The target is a putative integron gene cassette protein from bacteria.

Target sequence: MSFQEMKETLVNAYDRNVQSVRMKQLTSDGRMIIGDQSLVGKVRIPVLSGLTGIGKTACVKEFVEEKDFQLINLDSSYMPASTLATFMYSAINQILASEINGCVLLIDNINEADDEWSKIFEQYANNHFDASVNIEDGTNPNRRRETRQRFDEIPETLFIVGEQRPL

Starting binder: MSEEIKEEIRELKEELEELKEEVEELVEELEKNGKKRPPSPDEGDFSGFGTLPKEERTIIILDMVILGIEGEIKRLEKILAEQ

Here is the predicted structure of the unmutated complex.
């Protein structure tokens, strides 16, 4: 897959996600939508697959620069799902506050994600997220924030992209 | 409605100050050991996160939560201003 083909894949996936999120907003207003109702409010995670060095990360960086988005690169093979949840919580609130234009969460080794990561991906795919912000202080476990924030809509400008080695 | 939002902002600001103090304590301890504060979360690349020592990972996580809470407060303050 060429660099331009990878780039077109990202752009098309993003545009379809944006369309799906905007259709959900119209449905919430009570407007009729002509077309496939099963796609309303559904977003997808595109996965770039290939050998190291074919330009996957560079393609994402170019996409991010063109949209003036932030890029957060995580790795599902060794990071816990709570780290993903914290970064989503922060990115969503920064987007909603207009502190950043948007954010790409690039997930390395996405094929190695465990069940807890998958539960978060399922929420994202359905355009909602029940965030739990929980920070454990290793020296004082009683110093915790346990506030939960529920996002019934995730901003269209939060975009999760996977990377993996070839199948 | 607006009283509920004002109370939420007050609670978030209290939590924010507690987290900032916790980060300052962790950074001071890190610097006593000759290490530098890890990069700010808004610099964006955490692909090496899992290779960092626990104390640096904790500071990064707290900084991300702080940014999230600051955004939450800003959005709530905007809602109040529109009422």

All structures and effects on binding here are computed estimates, and none has been tested experimentally.

## Mutant 1

E22R, G44Y, G50F and E72S together: good idea or bad idea for binding?

Prediction: Bad idea; binding drops sharply. No reliable pose emerges. The binder's Glu72 had hydrogen-bonded to target Tyr89, paired with Arg145 and rested against Gln149. Serine is probably too short to do the same, but any of the four substitutions could be responsible.

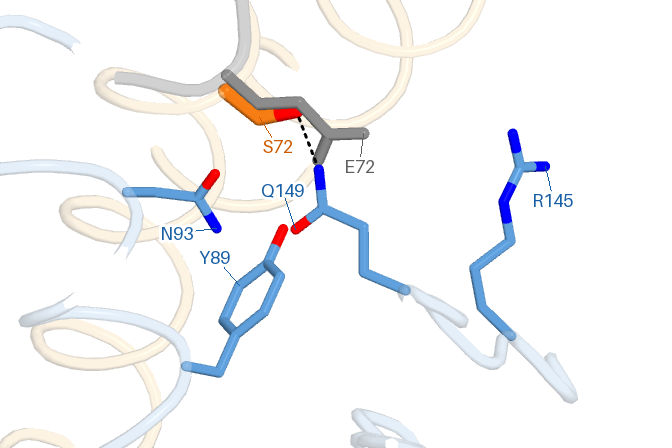
E72S near target Tyr89, Arg145 and Gln149, with the old side chain gray, the new one orange and target residues blue. The close-ups each come from a single predicted structure, whose polar contacts are dashed; the text follows the consensus of the predictions, so the two can differ.

## Mutant 2

Should I expect G44T, G50V, E72L and K74S to leave binding intact, or change it?

Prediction: Change it, much for the worse. The complex cannot be modeled with confidence. The mutant removes the charges that pair binder Glu72 with target Arg145 and binder Lys74 with target Glu99. It also replaces two flexible loop glycines, so the cause is unclear.

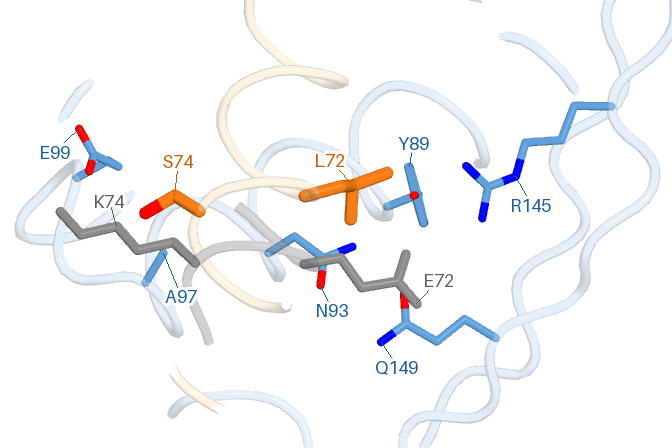
E72L and K74S laid onto the earlier pose, near target Tyr89, Glu99 and Arg145.

## Mutant 3

Say we engineered D42R, S47N, E72V and R75M into the binder. Gain, loss, or no real change?

Prediction: A large loss, with no dependable pose. In the working design, loop residue Ser47 hydrogen-bonds to target Asn73 and Tyr78, and Arg75 leans on target Leu96. Replacing Glu72 is common to all three mutants so far, which makes it a suspect.

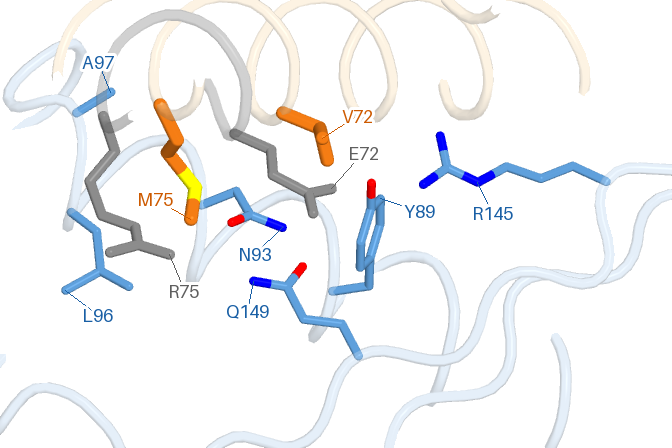
E72V and R75M laid onto the earlier pose, near target Tyr89, Leu96 and Arg145.

## Mutant 4

Is E15R, in the first helix, a good idea or a bad one?

Prediction: Neither, really. Binding holds steady. Like glutamate, arginine lies against target Arg145, suggesting that the side chain's length matters more here than its charge. Small contact gains in the binder's loop make no net difference, and Glu15 stays.

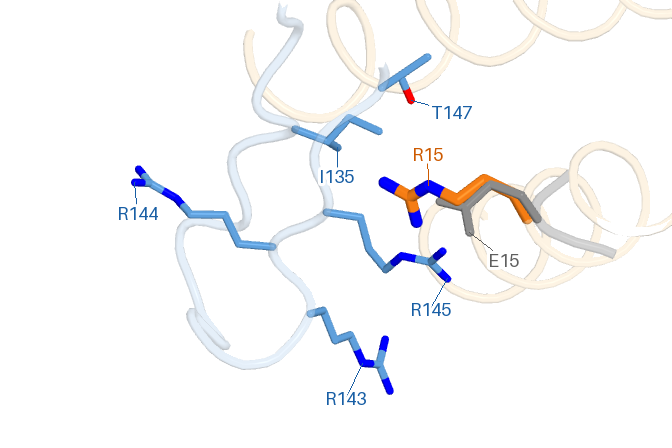
E15R beside target Arg145 and Ile135.

## Mutant 5

Would L12N preserve binding, or alter it?

Prediction: Preserve it. Leu12, in the first helix, only grazes target Arg145, and asparagine makes no lasting contact, so there seems little to lose. The working design keeps leucine.

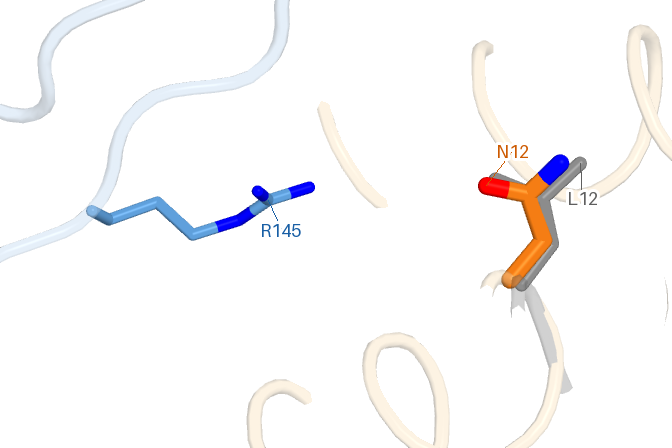
L12N near target Arg145.

## Mutant 6

Suppose we make G44Y alone. Gain, loss, or no real change?

Prediction: A loss. Loop residue Gly44 brushes the target strand at Leu71, Ile72 and Asn73. Tyrosine finds no steady partner, and binder Leu62 loses touch with target Ile135. Glycine's small size or flexibility may help the loop settle.

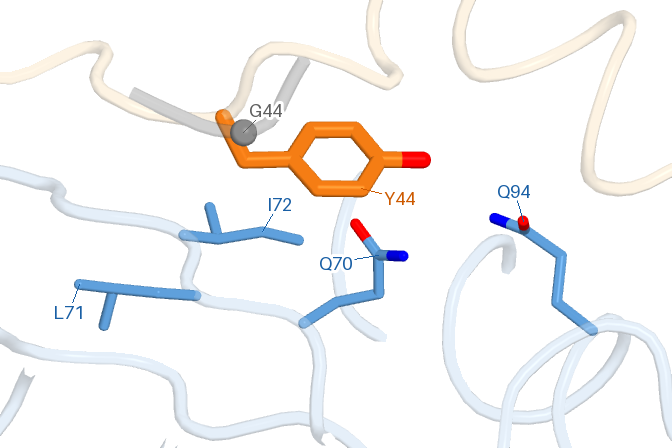
G44Y near target Gln70, Leu71 and Ile72.

## Mutant 7

What about E72I by itself: good idea or bad?

Prediction: Bad idea; binding falls steeply, and no convincing pose remains. Isoleucine in this second-helix position can neither hydrogen-bond to target Tyr89 nor pair with Arg145. Changing Glu72 alone is enough for the collapse, probably because its polar contacts anchor the helix.

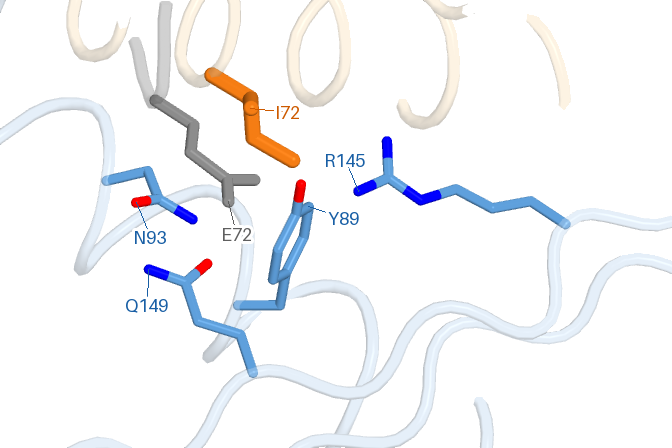
E72I laid onto the earlier pose, near target Tyr89, Arg145 and Gln149.

## Mutant 8

Should I expect R75W to leave binding intact, or change it?

Prediction: Leave it intact. Tryptophan covers target Leu96 much as arginine does, so the second helix apparently needs no charge here. Elsewhere, binder Glu8 gains a salt bridge to target Arg148, while binder Leu62 slips off target Ile135. Arg75 stays.

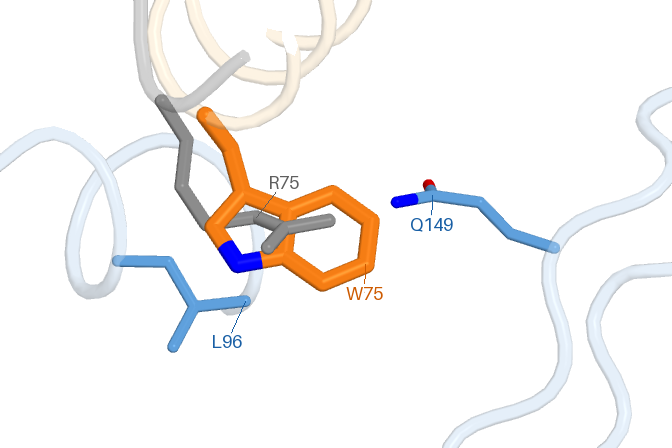
R75W beside target Leu96 and Gln149.

## Mutant 9

Say we put F49Y into the binder's loop. Gain, loss, or no real change?

Prediction: Gain. Tyrosine keeps phenylalanine's contact with target Met79 and also reaches Thr83, while the backbone of binder Leu67 gains a hydrogen bond to target Gln94. The hydroxyl plausibly extends the ring toward a polar neighbor without sacrificing nonpolar contact. This mutant becomes the working design.

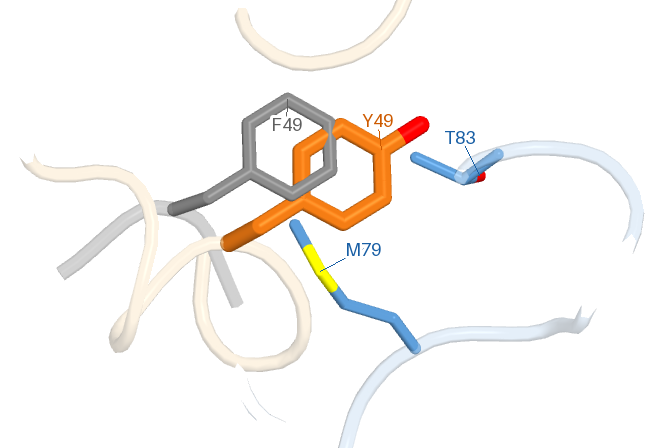
F49Y beside target Met79 and Thr83.

## Mutant 10

With Tyr49 in place, is E15R a good idea or a bad one?

Prediction: Bad idea; binding drops. In this working design, Glu15 forms a salt bridge with target Arg145. Arginine keeps the contact but puts positive beside positive, and binder Leu67 loses its hydrogen bond to target Gln94. The substitution's cost seems to depend on its surroundings.

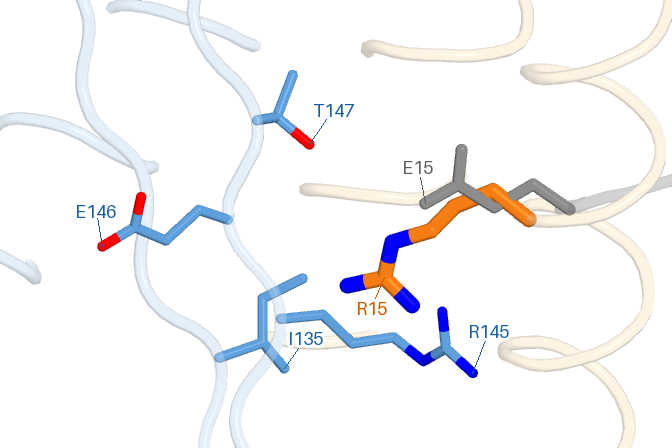
E15R near target Ile135, Arg145 and Glu146.

## Mutant 11

Will V65N leave binding as it is, or change it?

Prediction: Change it, greatly for the worse. Val65, in the second helix, sits against target Ile135. Asparagine only skims that residue and its neighbors, and the hydrogen bond to target Gln94 disappears. New contacts elsewhere do not compensate, suggesting that this spot needs a nonpolar side chain.

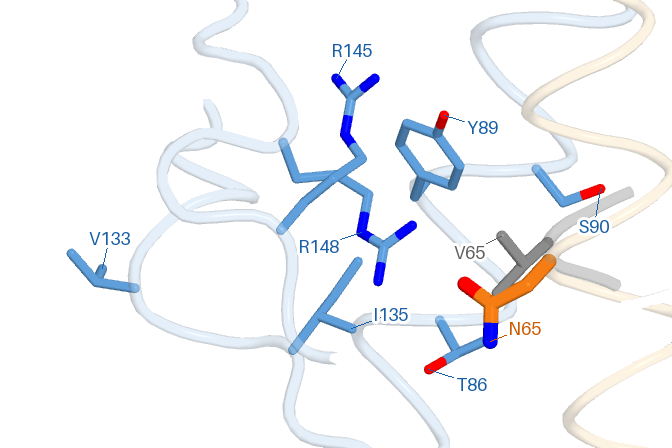
V65N among target Thr86, Tyr89, Ile135 and Arg148.

## Mutant 12

Imagine D45K in the loop. Gain, loss, or no real change?

Prediction: Loss. Asp45 hardly meets target Asn73, whereas lysine reaches target Val64 and Glu65 and hydrogen-bonds to the Phe69 backbone. However, binder Gly44 and Ser47 lose their backbone bonds to Asn73, and the Gln94 bond goes too. The new contacts may pull the loop off its strand.

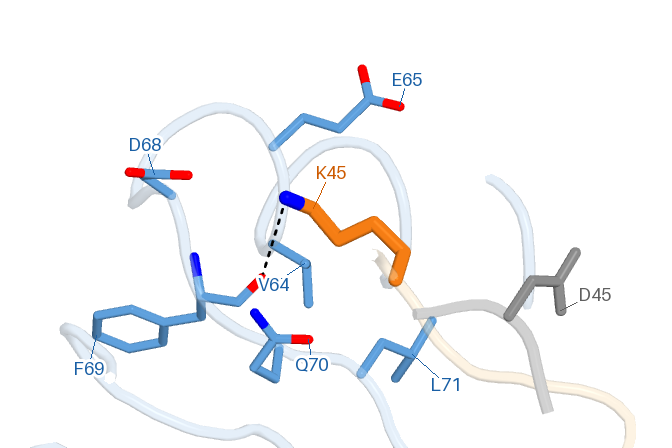
D45K near target Val64, Glu65 and Phe69, with the old binder laid onto the new pose.

## Mutant 13

E18D, E22R, L62I and M64R together: good idea or bad?

Prediction: Bad idea; binding plunges, leaving no trustworthy pose. Binder Glu22 sits near the like charge of target Asp137, but also pairs with Arg143, which arginine would repel. M64R puts a charge where methionine met target Phe87, and L62I reshapes a contact with Ile135. Their effects cannot be separated.

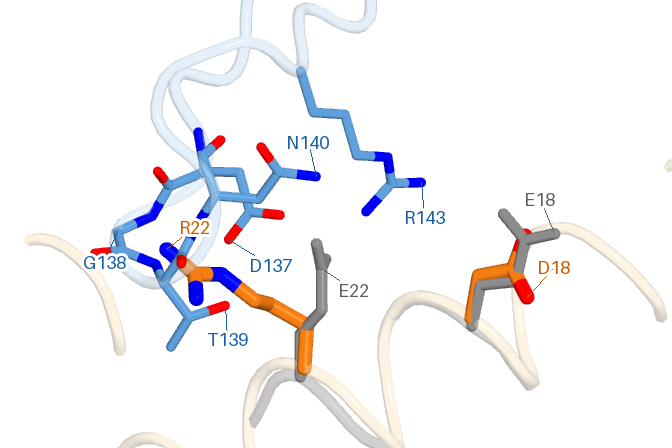
E22R and E18D laid onto the earlier pose, near target Asp137 and Arg143.

## Mutant 14

Should I expect binding to stay the same with I61E, or to change?

Prediction: To change, much for the worse. Ile61, in the second helix, rests on target Thr86. Glutamate trades that for a hydrogen bond to Thr83, and the binder loses bonds to target Asn73, Gln94 and Arg145. A charge is probably costly on this partly nonpolar surface.

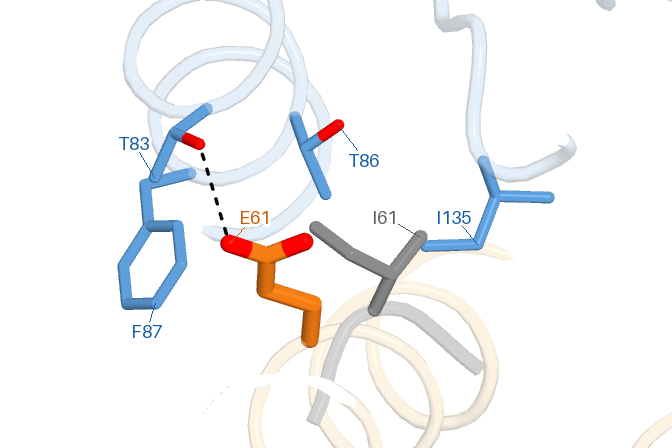
I61E near target Thr83, Thr86 and Phe87.

## Mutant 15

Say we engineered V65R. Gain, loss, or no real change?

Prediction: A large loss. The binder adopts a different pose, with Arg65 near the positive target Lys61 instead of Ile135. Along with the asparagine mutant, this suggests that Ile135 wants a compact, hydrophobic partner.

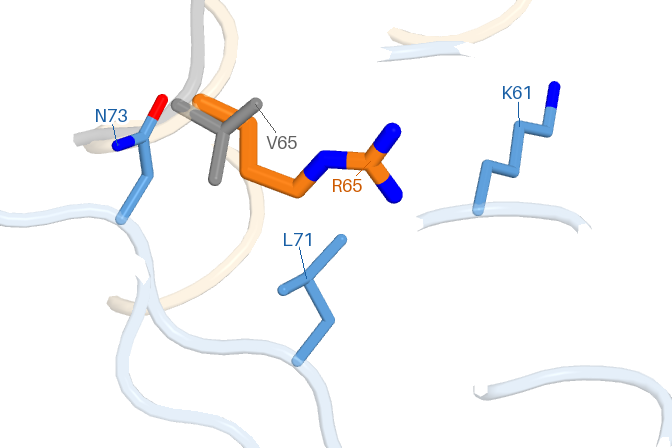
V65R near target Lys61, Leu71 and Asn73, with the old binder laid onto the new pose.

## Mutant 16

Are E15D, E22F, G50N and L67F a good combination or a bad one?

Prediction: A bad one; binding drops sharply. Binder positions 15 and 22 give up salt bridges to target Arg145 and Arg143, and Tyr49 leaves target Thr83. Phe22 finds target Asp137, Thr139 and Asn140, Asn50 meets Asp75 and Tyr78, and Phe67 retains Gln94. The lost charge pairs may outweigh these contacts, though no substitution is isolated.

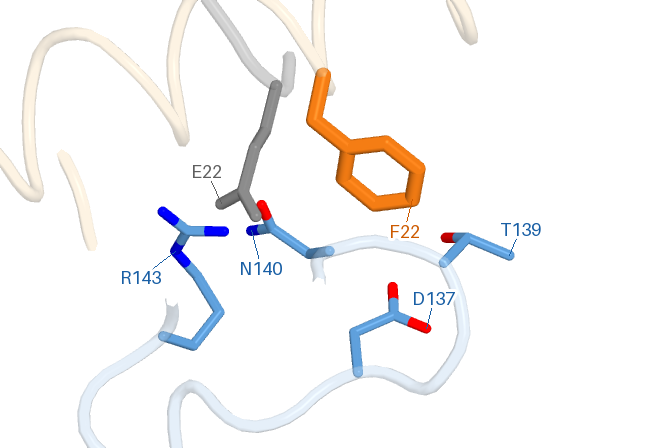
E22F near target Asp137, Thr139, Asn140 and Arg143.

## Mutant 17

Would E15R, F46L, D63E and I69V leave binding intact, or change it?

Prediction: Change it, for the better. Leu46 keeps phenylalanine's contacts with target Ile72, Phe87 and Asn73, and adds a backbone hydrogen bond to Leu71. Arg15 swaps the salt bridge for a bond to the target's Arg145 backbone. Glu63 makes no lasting contact, and Val69, like isoleucine, just grazes target Tyr89.

The loop also shifts: Tyr49 trades target Thr83 for Phe87, Gly50 bonds to target Tyr78, and Gly44 and Ser47 release target Asn73. A better-seated loop may explain the gain, but no single substitution can be credited. All four enter the working design.

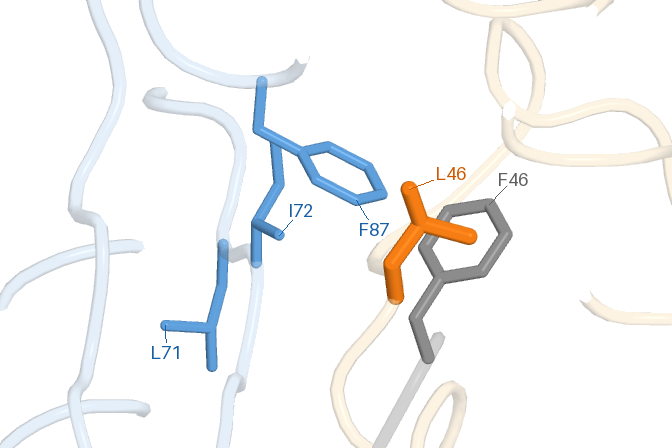
F46L near target Leu71, Ile72 and Phe87, with the old binder laid onto the new pose.

## Mutant 18

Suppose we add R15N, E22I, Y49D and E72Y. Gain, loss, or no real change?

Prediction: A large loss, with no credible pose. Aspartate removes the binder's ring from target Leu74, Met79 and Phe87, and tyrosine replaces the carboxylate bonded to target Tyr89. Both are plausible causes, though the first-helix substitutions may contribute.

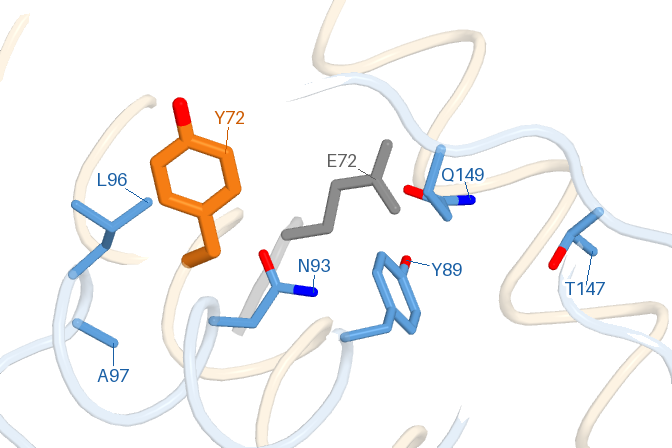
E72Y near target Tyr89, Leu96 and Gln149.

## What the predictions favor

The best design is mutant 17, carrying E15R, F46L, F49Y, D63E and I69V. It is predicted to bind far better than the starting binder, with a confidently modeled interface.

Final binder: MSEEIKEEIRELKERLEELKEEVEELVEELEKNGKKRPPSPDEGDLSGYGTLPKEERTIIILEMVILGVEGEIKRLEKILAEQ

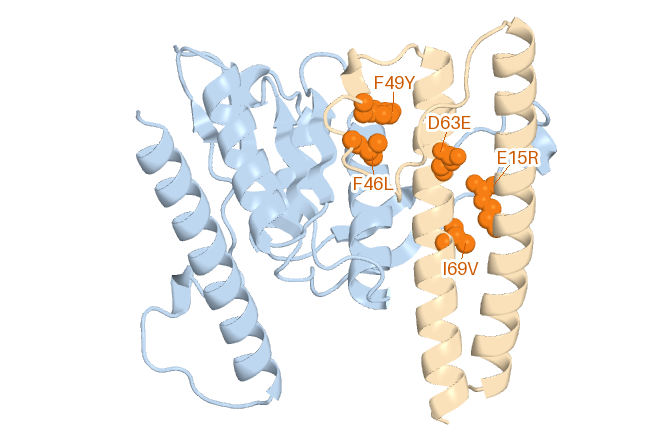
The final complex, with the target pale blue, the binder pale orange and side chains that differ from the start as orange spheres.

In the binder's loop, the predictions favor backbone hydrogen bonds to the target strand at Leu71 and Asn73, a hydrophobic residue at 46 against Ile72 and Phe87, and tyrosine at 49 against Leu74, Met79 and Phe87. Tyrosine at 44 and lysine at 45 are best avoided.

Along the second helix, they favor nonpolar Ile61, Leu62, Met64 and Val65 facing target Thr86, Phe87 and Ile135. A charge at 61, or a polar or charged residue at 65, is heavily penalized. Binder Lys74 pairs with target Glu99, while position 75 accepts arginine or tryptophan against Leu96. In the first helix, a long side chain at 15 suits target Arg145, with the preferred charge depending on context.

Above all, the predictions favor keeping Glu72, hydrogen-bonded to target Tyr89: every mutant that replaces it loses a reliable pose.